# Recognizing a Mixed Apolar and Charged Surface on Beta-Phosphoglucomutase

A surface that mixes apolar side chains, charges and exposed backbone poses a chemical problem. Covering the apolar part also strips water from its polar neighbors, which then need new partners. A nanobody (VHH) designed against beta-phosphoglucomutase faced this problem at a site built from helices, a loop and a strand. All effects on binding were inferred from computed models of the complex and assessments of their interfaces, and none was measured.

Target sequence: MLEKYEQYQGFIFDMDGTLLDSMPEHLNAWEITAKKFGFPFSRDWLNGLGGMPSYKIVAEINREFDLQLDAQEIARFKMATFDEIATDIEIIDCTNKVLQAYAGKKPIAIGTGSQRILAERLLCLSGLFDKVDVLVSANEVEAHKPNPDTFLKAAKLLNLKPSACVVFEDTELGKKAAHAAKMDCYMVEGNKLVFYPYITND

Starting nanobody: QWQLVESGGGLVQAGGSLRLSCTASGFTFRGNPSGWYRQTAGNEREWVAFIFSDGSTEYADSVKGRFTISRDNAKNTVYLQMNSLKPEDTAVYYCAARNFEIGRFSWGQGTPVTVSS

Here is the predicted structure of the unmutated complex.
């Protein structure tokens, strides 16, 4: 089972939808926010933007619907709403098994599109705070998923080459970010991990 | 290398109070998450209270309303005020601190707390 991971020296996990079953509550918070500020809401469309920080998701909403919403105000409201409604977020079993097998044995990082404070709170509430060595949040990079910056910074802070690391993700943007970082990716699909290797551009 | 030193543990009667302190050297609590854990015999350490990088706090359900975590940045110290103590609060209490940007996590040595009935 775990033998396929032994080749890697470091493990980089996305948080929402990968380690934590938090995406339903994020989408619920977006729905409440959309009602409050009067912009169109599509659960599937917003779910496809997973991996972006909330303020960049607002920028995408502005572009898509030709709006001029205040990205910082709306992101703040959405995150406050999420904090209020998200009380019992479960750990995703397939990724947690890998994390627990290597915690304390090999370096573990989080690479998330969430803001730092939310990521800290979720790691605390889920019991993962002491299992993770490095956190790279939206606050620590200028370019976000699908750009490689989050995962490249995670590898750097672990003192590892990208080729020695593996990424765990649940979104298309996250997989693109992992491959842009020249890292193999395991995707969460139906409670399974599906392998998407980095393929060199030959 | 950074070091966390806990103090303030001891023996106390049920219903009583204790204040634990954790002073850091080589590490700065300001802007970094830290917290308190506790451990009973034969069990893993469990978190009790956290203070996050922005100063906001969170508590385990078992201690909400009775325990308060705080941070004094000038003294580089994190406190746990424990009120209305119960025998179930008996444990070794550990300070924990994390700098996620350099990949460092540290435990203190632990301070025993015994709450007698």
């Amino acid at each position: 089972m775990l033998e396929k991971y032994e080749q890697y020296q470091g493990f980089i996990f996305d948080m929402d939808g990968t380690l934590l079953d938090s995406m339903p509550e994020h989408l619920n918070a977006w729905e409440i926010t959309a009602k409050k500020f009067g912009f169109p809401f599509s659960r599937d469309w917003l779910n496809g933007l997973g991996g972006m920080p909330s303020y960049k998701i607002v920028a995408e909403i502005n572009r898509e619907f030709d709006l001029q919403l205040d990205a910082q105000e709306i992101a703040r409201f959405k995150m406050a709403t999420f904090d209020e409604i998200a009380t019992d977020i479960e750990i995703i079993d397939c990724t947690n098994k890998v994390l627990q097998a290597y915690a304390g044995k090999k370096p573990i990082a989080i690479g998330t599109g969430s803001q730092r404070i939310l990521a800290e709170r979720l790691l605390c509430l889920s019991g993962l705070f002491d299992k993770v060595d490095v956190l790279v949040s939206a606050n620590e990079v200028e370019a976000h998923k699908p750009n490689p910056d989050t995962f490249l910074k995670a590898a750097k802070l672990l003192n590892l080459k990208p080729s020695a690391c593996v990424v765990f993700e649940d979104t298309e943007l996250g997989k693109k970010a992992a491959h842009a970082a020249k890292m193999d990716c395991y995707m969460v699909e139906g409670n399974k991990l599906v392998f998407y290797p980095y393929i060199t551009n030959d | 290398q950074w070091q966390l030193v806990e103090s303030g543990g001891g023996l106390v009667q049920a219903g009583g109070s204790l204040r634990l302190s954790c002073t850091a050297s080589g590490f700065t609590f300001r802007g970094n998450p830290s917290g308190w854990y506790r451990q009973t015999a034969g069990n893993e350490r469990e978190w009790v209270a956290f203070i996050f990088s922005d100063g906001s706090t969170e508590y385990a359900d078992s201690v909400k309303g009775r325990f308060t975590i705080s941070r004094d940045n000038a003294k580089n110290t994190v406190y746990l005020q424990m009120n209305s103590l119960k025998p179930e609060d008996t444990a070794v209490y550990y300070c924990a601190a994390r700098n996620f940007e350099i990949g460092r996590f540290s435990w203190g040595q632990g301070t025993p707390v015994t709450v007698s009935s």

Numbering runs sequentially along each chain, without an antibody scheme. Every residue discussed from position 116 upward belongs to the target, and all others belong to the binder.

One target helix presented Arg116, Ile117, Glu120, Arg121, Leu123, Cys124 and Leu125. A loop from Phe129 to Asp133 led into a strand bearing Val134 and Leu135, with Glu140 and Leu157 nearby. Each design was made from and compared with the parent sequence, meaning the best one found up to that point.

## CDR3 beside the target strand

The first design, Gly103→Asn, was a predicted loser for binding. In the binder's CDR3, glycine had only grazed target Asp133 and Val134. Asparagine reached Leu157, but binder Phe100 lost its packing against Phe129, Val132 and Val134. The new peripheral contact apparently came at the expense of more valuable apolar ones.

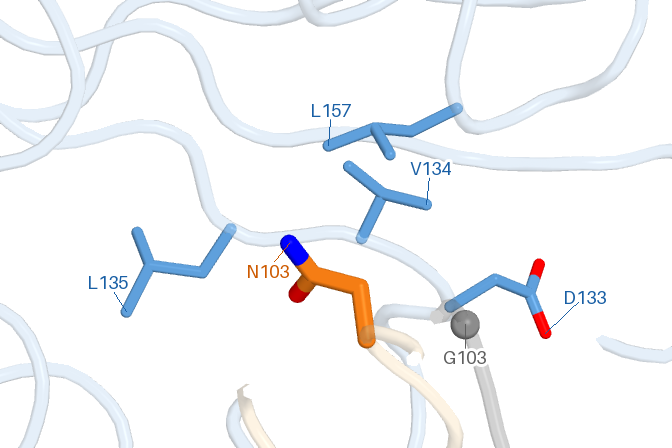
Gly103→Asn, with the old residue in gray, the new in orange, and target Asp133, Val134, Leu135 and Leu157 in blue. These views use one predicted model apiece and draw its polar contacts as dashes; the text counts only contacts that most of the models share.

Following Gly103→His, the target was expected to be bound less well than by the parent sequence. Histidine lay against Val134 and Leu157, while Phe100 gained Arg116 and gave up the same apolar partners as before. Since different side chains caused a similar disturbance, glycine's small size or backbone freedom probably helped to seat Phe100. Gly103 was retained.

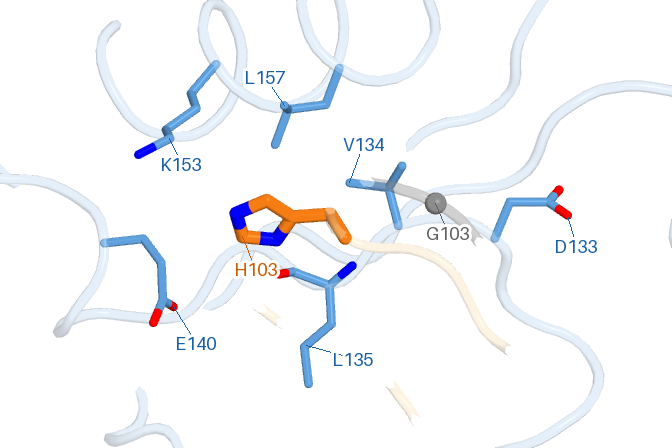
Gly103→His near target Asp133, Val134, Leu135, Glu140, Lys153 and Leu157.

## The helix face and the loop backbone

Set against the parent sequence, Ser53→Ala + Arg98→Lys was inferior in predicted binding. Ser53 in CDR2 had hydrogen-bonded to target Glu120 through its side chain and backbone, whereas alanine merely brushed Ile117. In CDR3, lysine preserved arginine's packing on Phe129 and its hydrogen bonds to the backbone of Phe129 and Val132. The contacts pointed toward the loss of serine, although this pair could not separate the effects.

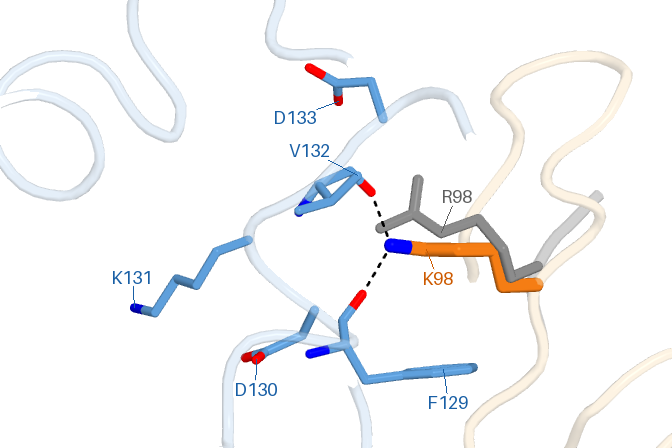
Arg98→Lys beside the target loop from Phe129 to Asp133.

With Pro33→Tyr + Ser53→Lys, modelled binding weakened greatly. Pro33 in CDR1 had rested on target Glu120 and Phe129, and Ser53 had bonded to that same glutamate. The variant could not be placed reliably on the target. Crowding by the larger side chains was plausible, but there were no dependable contacts to confirm it.

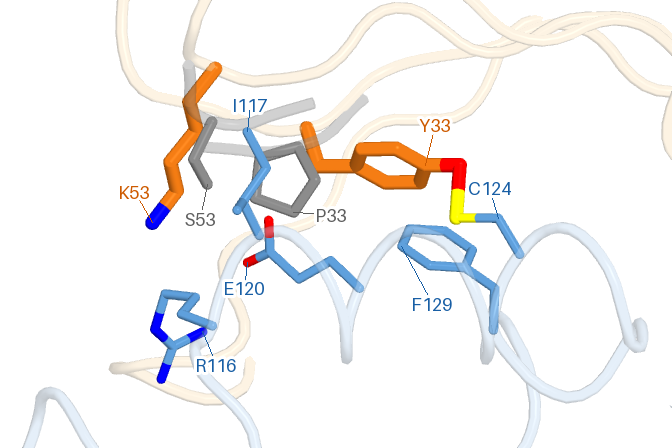
Pro33→Tyr + Ser53→Lys with target Arg116, Ile117, Glu120, Cys124 and Phe129.

## CDR3 and the apolar patch

Arg104→Tyr was evaluated next, and the prediction was favorable. Neither residue made a persistent contact with the target, so the contacts did not explain the gain. An indirect effect on CDR3 shape or charge was possible. Tyr104 entered the parent sequence.

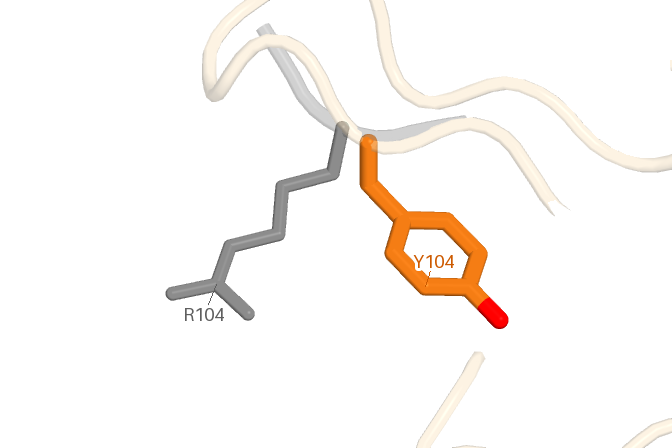
Arg104→Tyr, with no target residue near enough to be drawn.

The Phe100→Trp variant gained predicted affinity. Tryptophan kept phenylalanine's packing against target Phe129, Val132, Val134 and Leu135, and it also touched and hydrogen-bonded to Glu120. An indole offers an NH donor within a broad apolar ring system, and the benefit may have come from adding a polar contact while still covering the patch. Trp100 was carried forward with Tyr104.

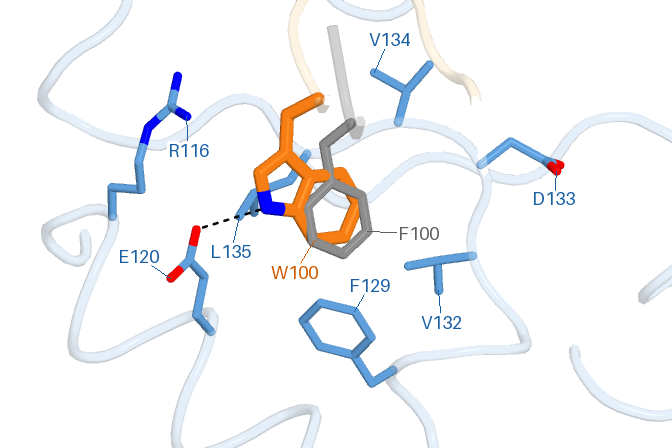
Phe100→Trp among target Arg116, Glu120, Phe129, Val132, Val134 and Leu135.

## CDR2 along the helix

Ser53→Ala, now made alone, was a heavy loser in the predictions. The hydrogen bonds to target Glu120 again disappeared, leaving alanine in faint contact with Ile117, and new packing between Trp100 and Arg116 did not compensate. This design isolated the serine's contribution. A carboxylate sheltered by an interface needs donors, and the small hydroxyl side chain seemed well placed to provide one.

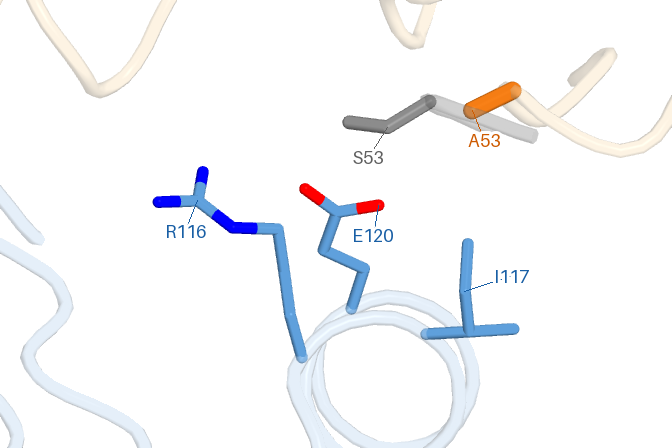
Ser53→Ala opposite target Arg116, Ile117 and Glu120.

After Ser56→Ile, the target was predicted to be held more weakly than by the parent sequence. Serine had skimmed target Ile117, and isoleucine only skimmed Arg121. The added hydrocarbon found no substantial packing partner, though such light contacts offered little explanation for the decline.

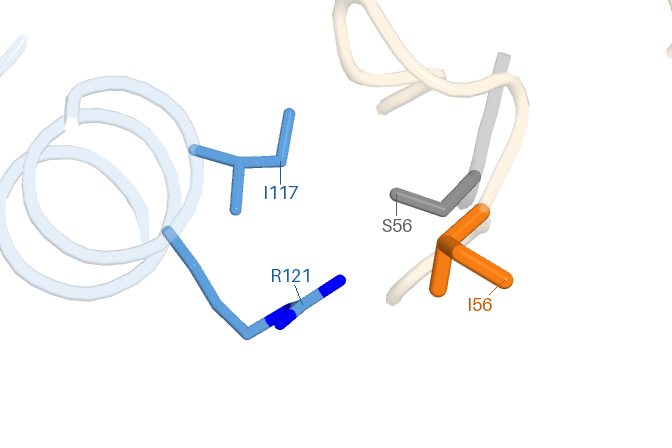
Ser56→Ile near target Ile117 and Arg121.

## Contacts spanning helix, loop and strand

Compared with the parent sequence, Phe52→His + Arg98→Asn showed far inferior computed binding. Histidine kept the contacts with target Glu120 and Arg121 but lost Cys124. Arg98 had hydrogen-bonded to the backbone of Phe129, Val132 and, in this parent, Asp133. The shorter asparagine still lay against Phe129 but bonded only to Val132. Binder Trp47 also lost its hydrogen bond to the Cys124 backbone, and Glu58 its packing on Leu125. Neither substitution could be assigned the whole cost.

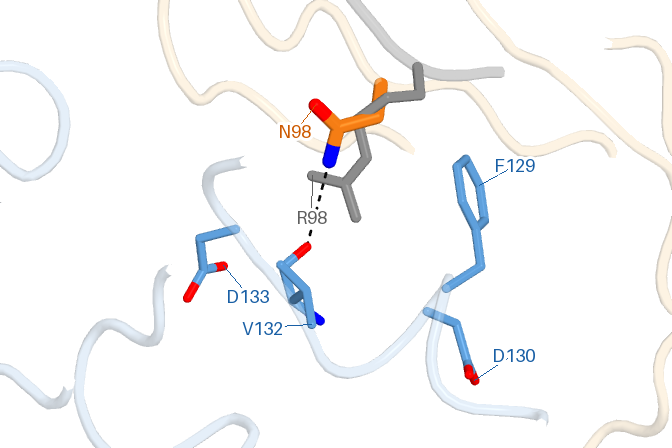
Arg98→Asn beside target Phe129, Asp130, Val132 and Asp133.

With Trp100→Arg, predicted binding fell sharply, and no trustworthy arrangement of the complex emerged. Arginine could in principle have paired with target Glu120, but most of tryptophan's partners had been apolar: Phe129, Val132, Val134 and Leu135. A strongly hydrated cation was probably a poor cover for that patch.

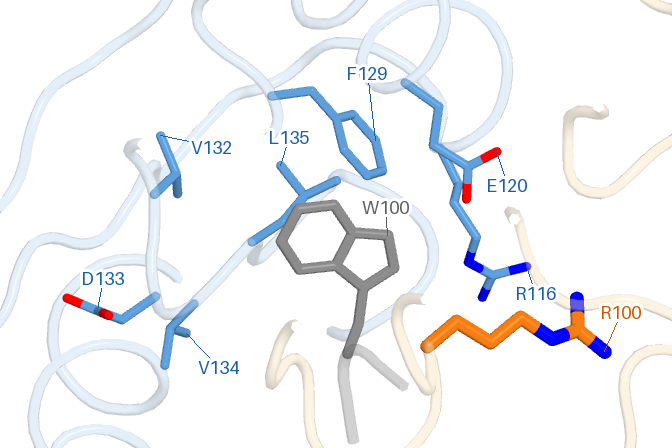
Trp100→Arg with target Arg116, Glu120, Phe129, Val132, Val134 and Leu135.

Phe52→His + Ser53→Gly received a strongly unfavorable prediction. The parent residues had packed along target Glu120, Arg121 and Cys124 and supplied hydrogen bonds to Glu120, while the variant had no well-defined binding mode. Removing the hydroxyl echoed Ser53→Ala, but a contribution from histidine could not be excluded.

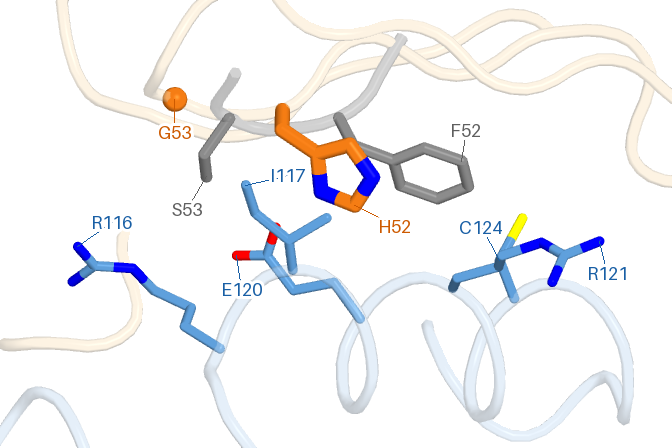
Phe52→His + Ser53→Gly with target Arg116, Ile117, Glu120, Arg121 and Cys124.

## The charged rim

The Asp54→Phe + Glu101→Leu variant lost a great deal of predicted affinity. Asp54 had leaned on target Ile117, and phenylalanine added Arg116. Glu101 had only grazed Leu157 in this parent, whereas leucine lay against Glu140. Trp100 also gained Leu123, so the loss came despite more packing. Replacing acids with apolar groups beside charged target residues may have cost solvation and attraction to the nearby arginines, though the individual effects remained unresolved.

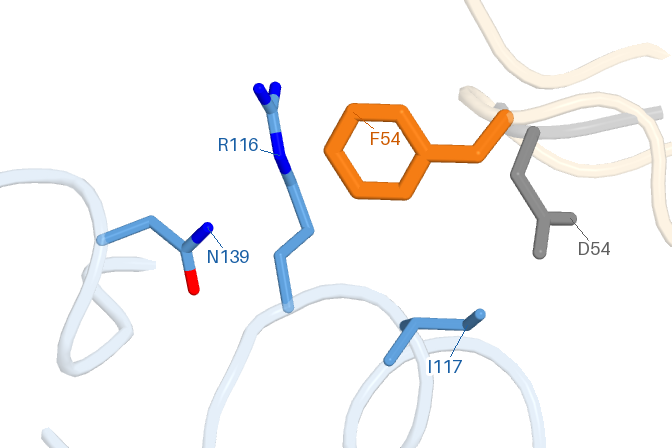
Asp54→Phe near target Arg116, Ile117 and Asn139.

Glu58→Ser came out a loser for modelled binding. This CDR2 glutamate had formed a salt bridge with target Arg121 and rested against Leu125, while serine scarcely reached either. Both length and negative charge appeared useful here, and the parent sequence kept Glu58.

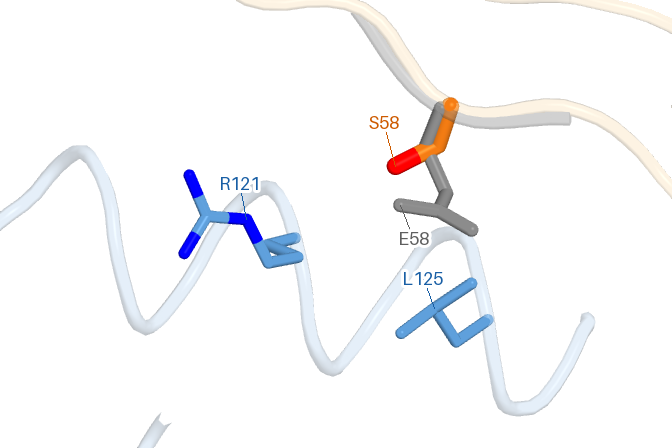
Glu58→Ser opposite target Arg121 and Leu125.

## Around Cys124 and Phe129

Following Phe50→Trp, the target was expected to be bound much less well. The larger CDR2 ring still contacted target Cys124 and Phe129, but binder Pro33 and Trp100 both lost Phe129, and Trp47 lost its hydrogen bond to the Cys124 backbone. New contacts from Arg98 to Leu135 and from Trp100 to Arg116 and Ser137 did not offset this. The extra bulk seemed to unsettle the packing around Phe129.

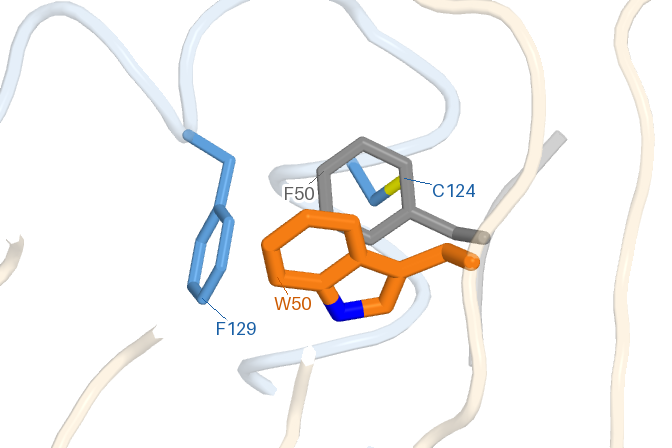
Phe50→Trp against target Cys124 and Phe129.

Set beside the parent sequence, Phe52→Tyr + Trp100→Ser was far inferior in predicted binding. The models gave no reliable placement from which to read new contacts. Serine was presumably too small and polar to replace tryptophan on the apolar patch, while the effect of adding a hydroxyl to the ring that faced target Glu120, Arg121 and Cys124 remained unknown.

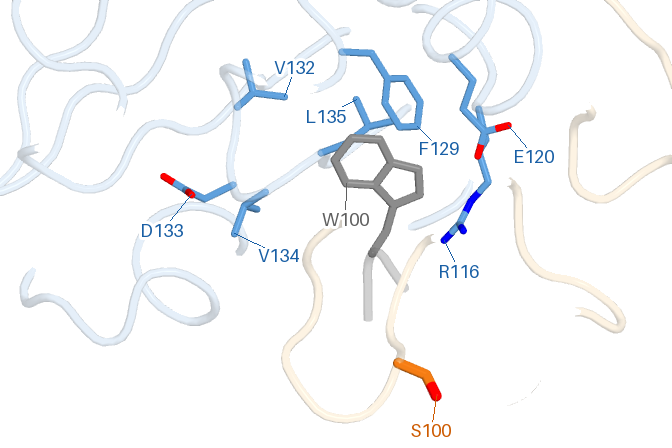
Trp100→Ser, with the variant laid onto the earlier design's pose near target Glu120, Phe129, Val132, Val134 and Leu135.

With Phe52→Leu + Trp100→Phe, computed binding improved. Leucine kept target Glu120 and Arg121 but released Cys124. The restored Phe100 gave up Glu120, retained the apolar patch, reached Leu123 and formed a backbone-to-backbone hydrogen bond with Leu135. Elsewhere, binder Tyr37 gained packing on Phe129, Glu58 on Arg121, and Glu101 formed a salt bridge with Arg116. Trp47 lost contact with Cys124, and Arg98 lost its bond to Asp133.

This design became the parent sequence. It differed only by Leu52 from the earlier Arg104→Tyr design, which had already been surpassed. Leucine therefore appeared helpful alongside Phe100, perhaps because its smaller size let the binder settle differently.

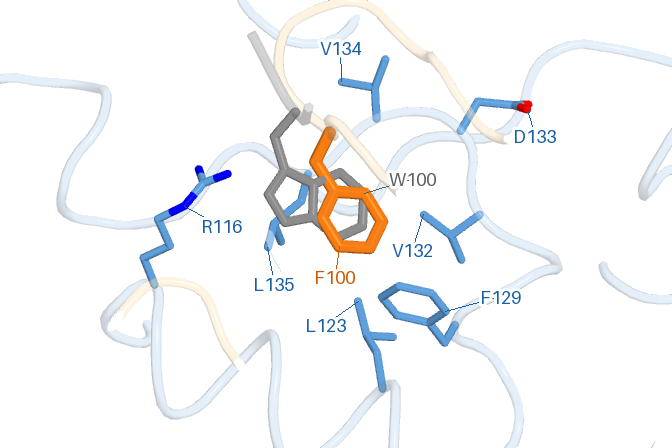
Trp100→Phe among target Arg116, Leu123, Phe129, Val132, Val134 and Leu135.

Phe100→Tyr was evaluated in that background, and the predicted effect was strongly unfavorable. Tyrosine hydrogen-bonded to target Glu120 and lay against Arg116, Glu120 and Leu135, but lost Leu123, Phe129, Val132, Val134 and the backbone bond to Leu135. The Glu101 salt bridge and the Tyr37 contact with Phe129 also vanished, despite gains elsewhere at Cys124 and Asp133. Tryptophan had reached Glu120 while covering the apolar patch, whereas tyrosine's hydroxyl apparently drew the ring away from it.

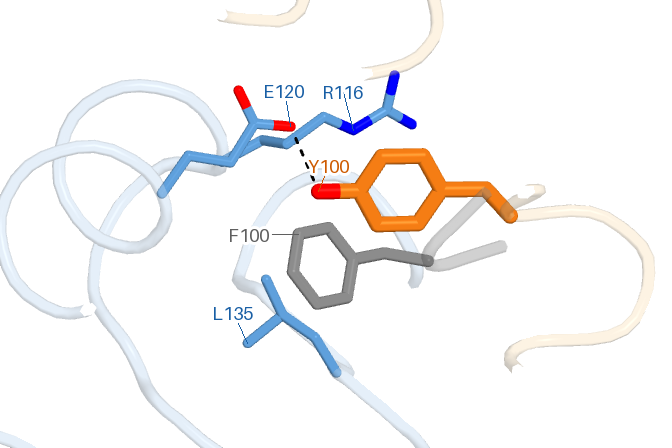
Phe100→Tyr, with the old binder laid onto the new pose near target Arg116, Glu120 and Leu135.

## The interface as a whole

The best design carried Phe52→Leu + Arg104→Tyr relative to the start. Its interface was modelled with confidence, and its predicted binding was far better than that of the starting nanobody.

Final sequence: QWQLVESGGGLVQAGGSLRLSCTASGFTFRGNPSGWYRQTAGNEREWVAFILSDGSTEYADSVKGRFTISRDNAKNTVYLQMNSLKPEDTAVYYCAARNFEIGYFSWGQGTPVTVSS

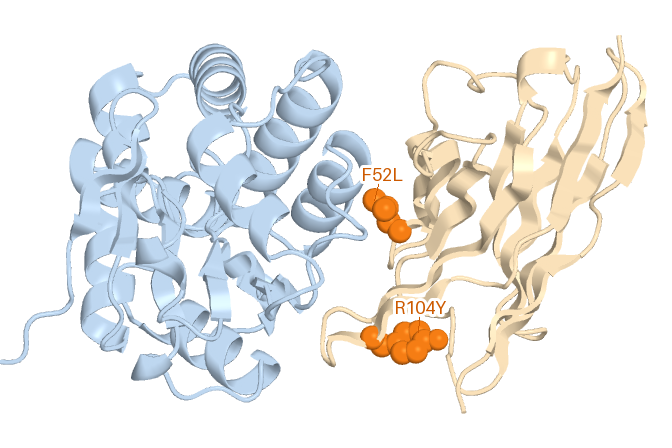
The whole final complex, with the target in pale blue, the binder in pale orange, and the changed side chains Leu52 and Tyr104 as orange spheres.

The predictions favored a binder that enclosed target Phe129 with Pro33, Tyr37, Phe50, Arg98, Phe100 and Phe105. Position 100 called for an aromatic ring that stayed on the apolar patch, either phenylalanine or, alongside Phe52, tryptophan. Around this center, the preferred polar groups were a small hydroxyl at 53 for target Glu120, a long acid at 58 for Arg121 and, on evidence from paired substitutions only, a long donor such as arginine at 98 for the loop backbone. The models also favored leucine at 52 with Phe100, glycine at 103, and tyrosine at 104, the last without an evident contact.

They disfavored extra bulk at 50 or 103, arginine or tyrosine at 100, isoleucine at 56, and the joint replacement of the acids at 54 and 101 with apolar residues. At this site, an added contact was generally a poor predicted trade when it disturbed the packing around target Phe129.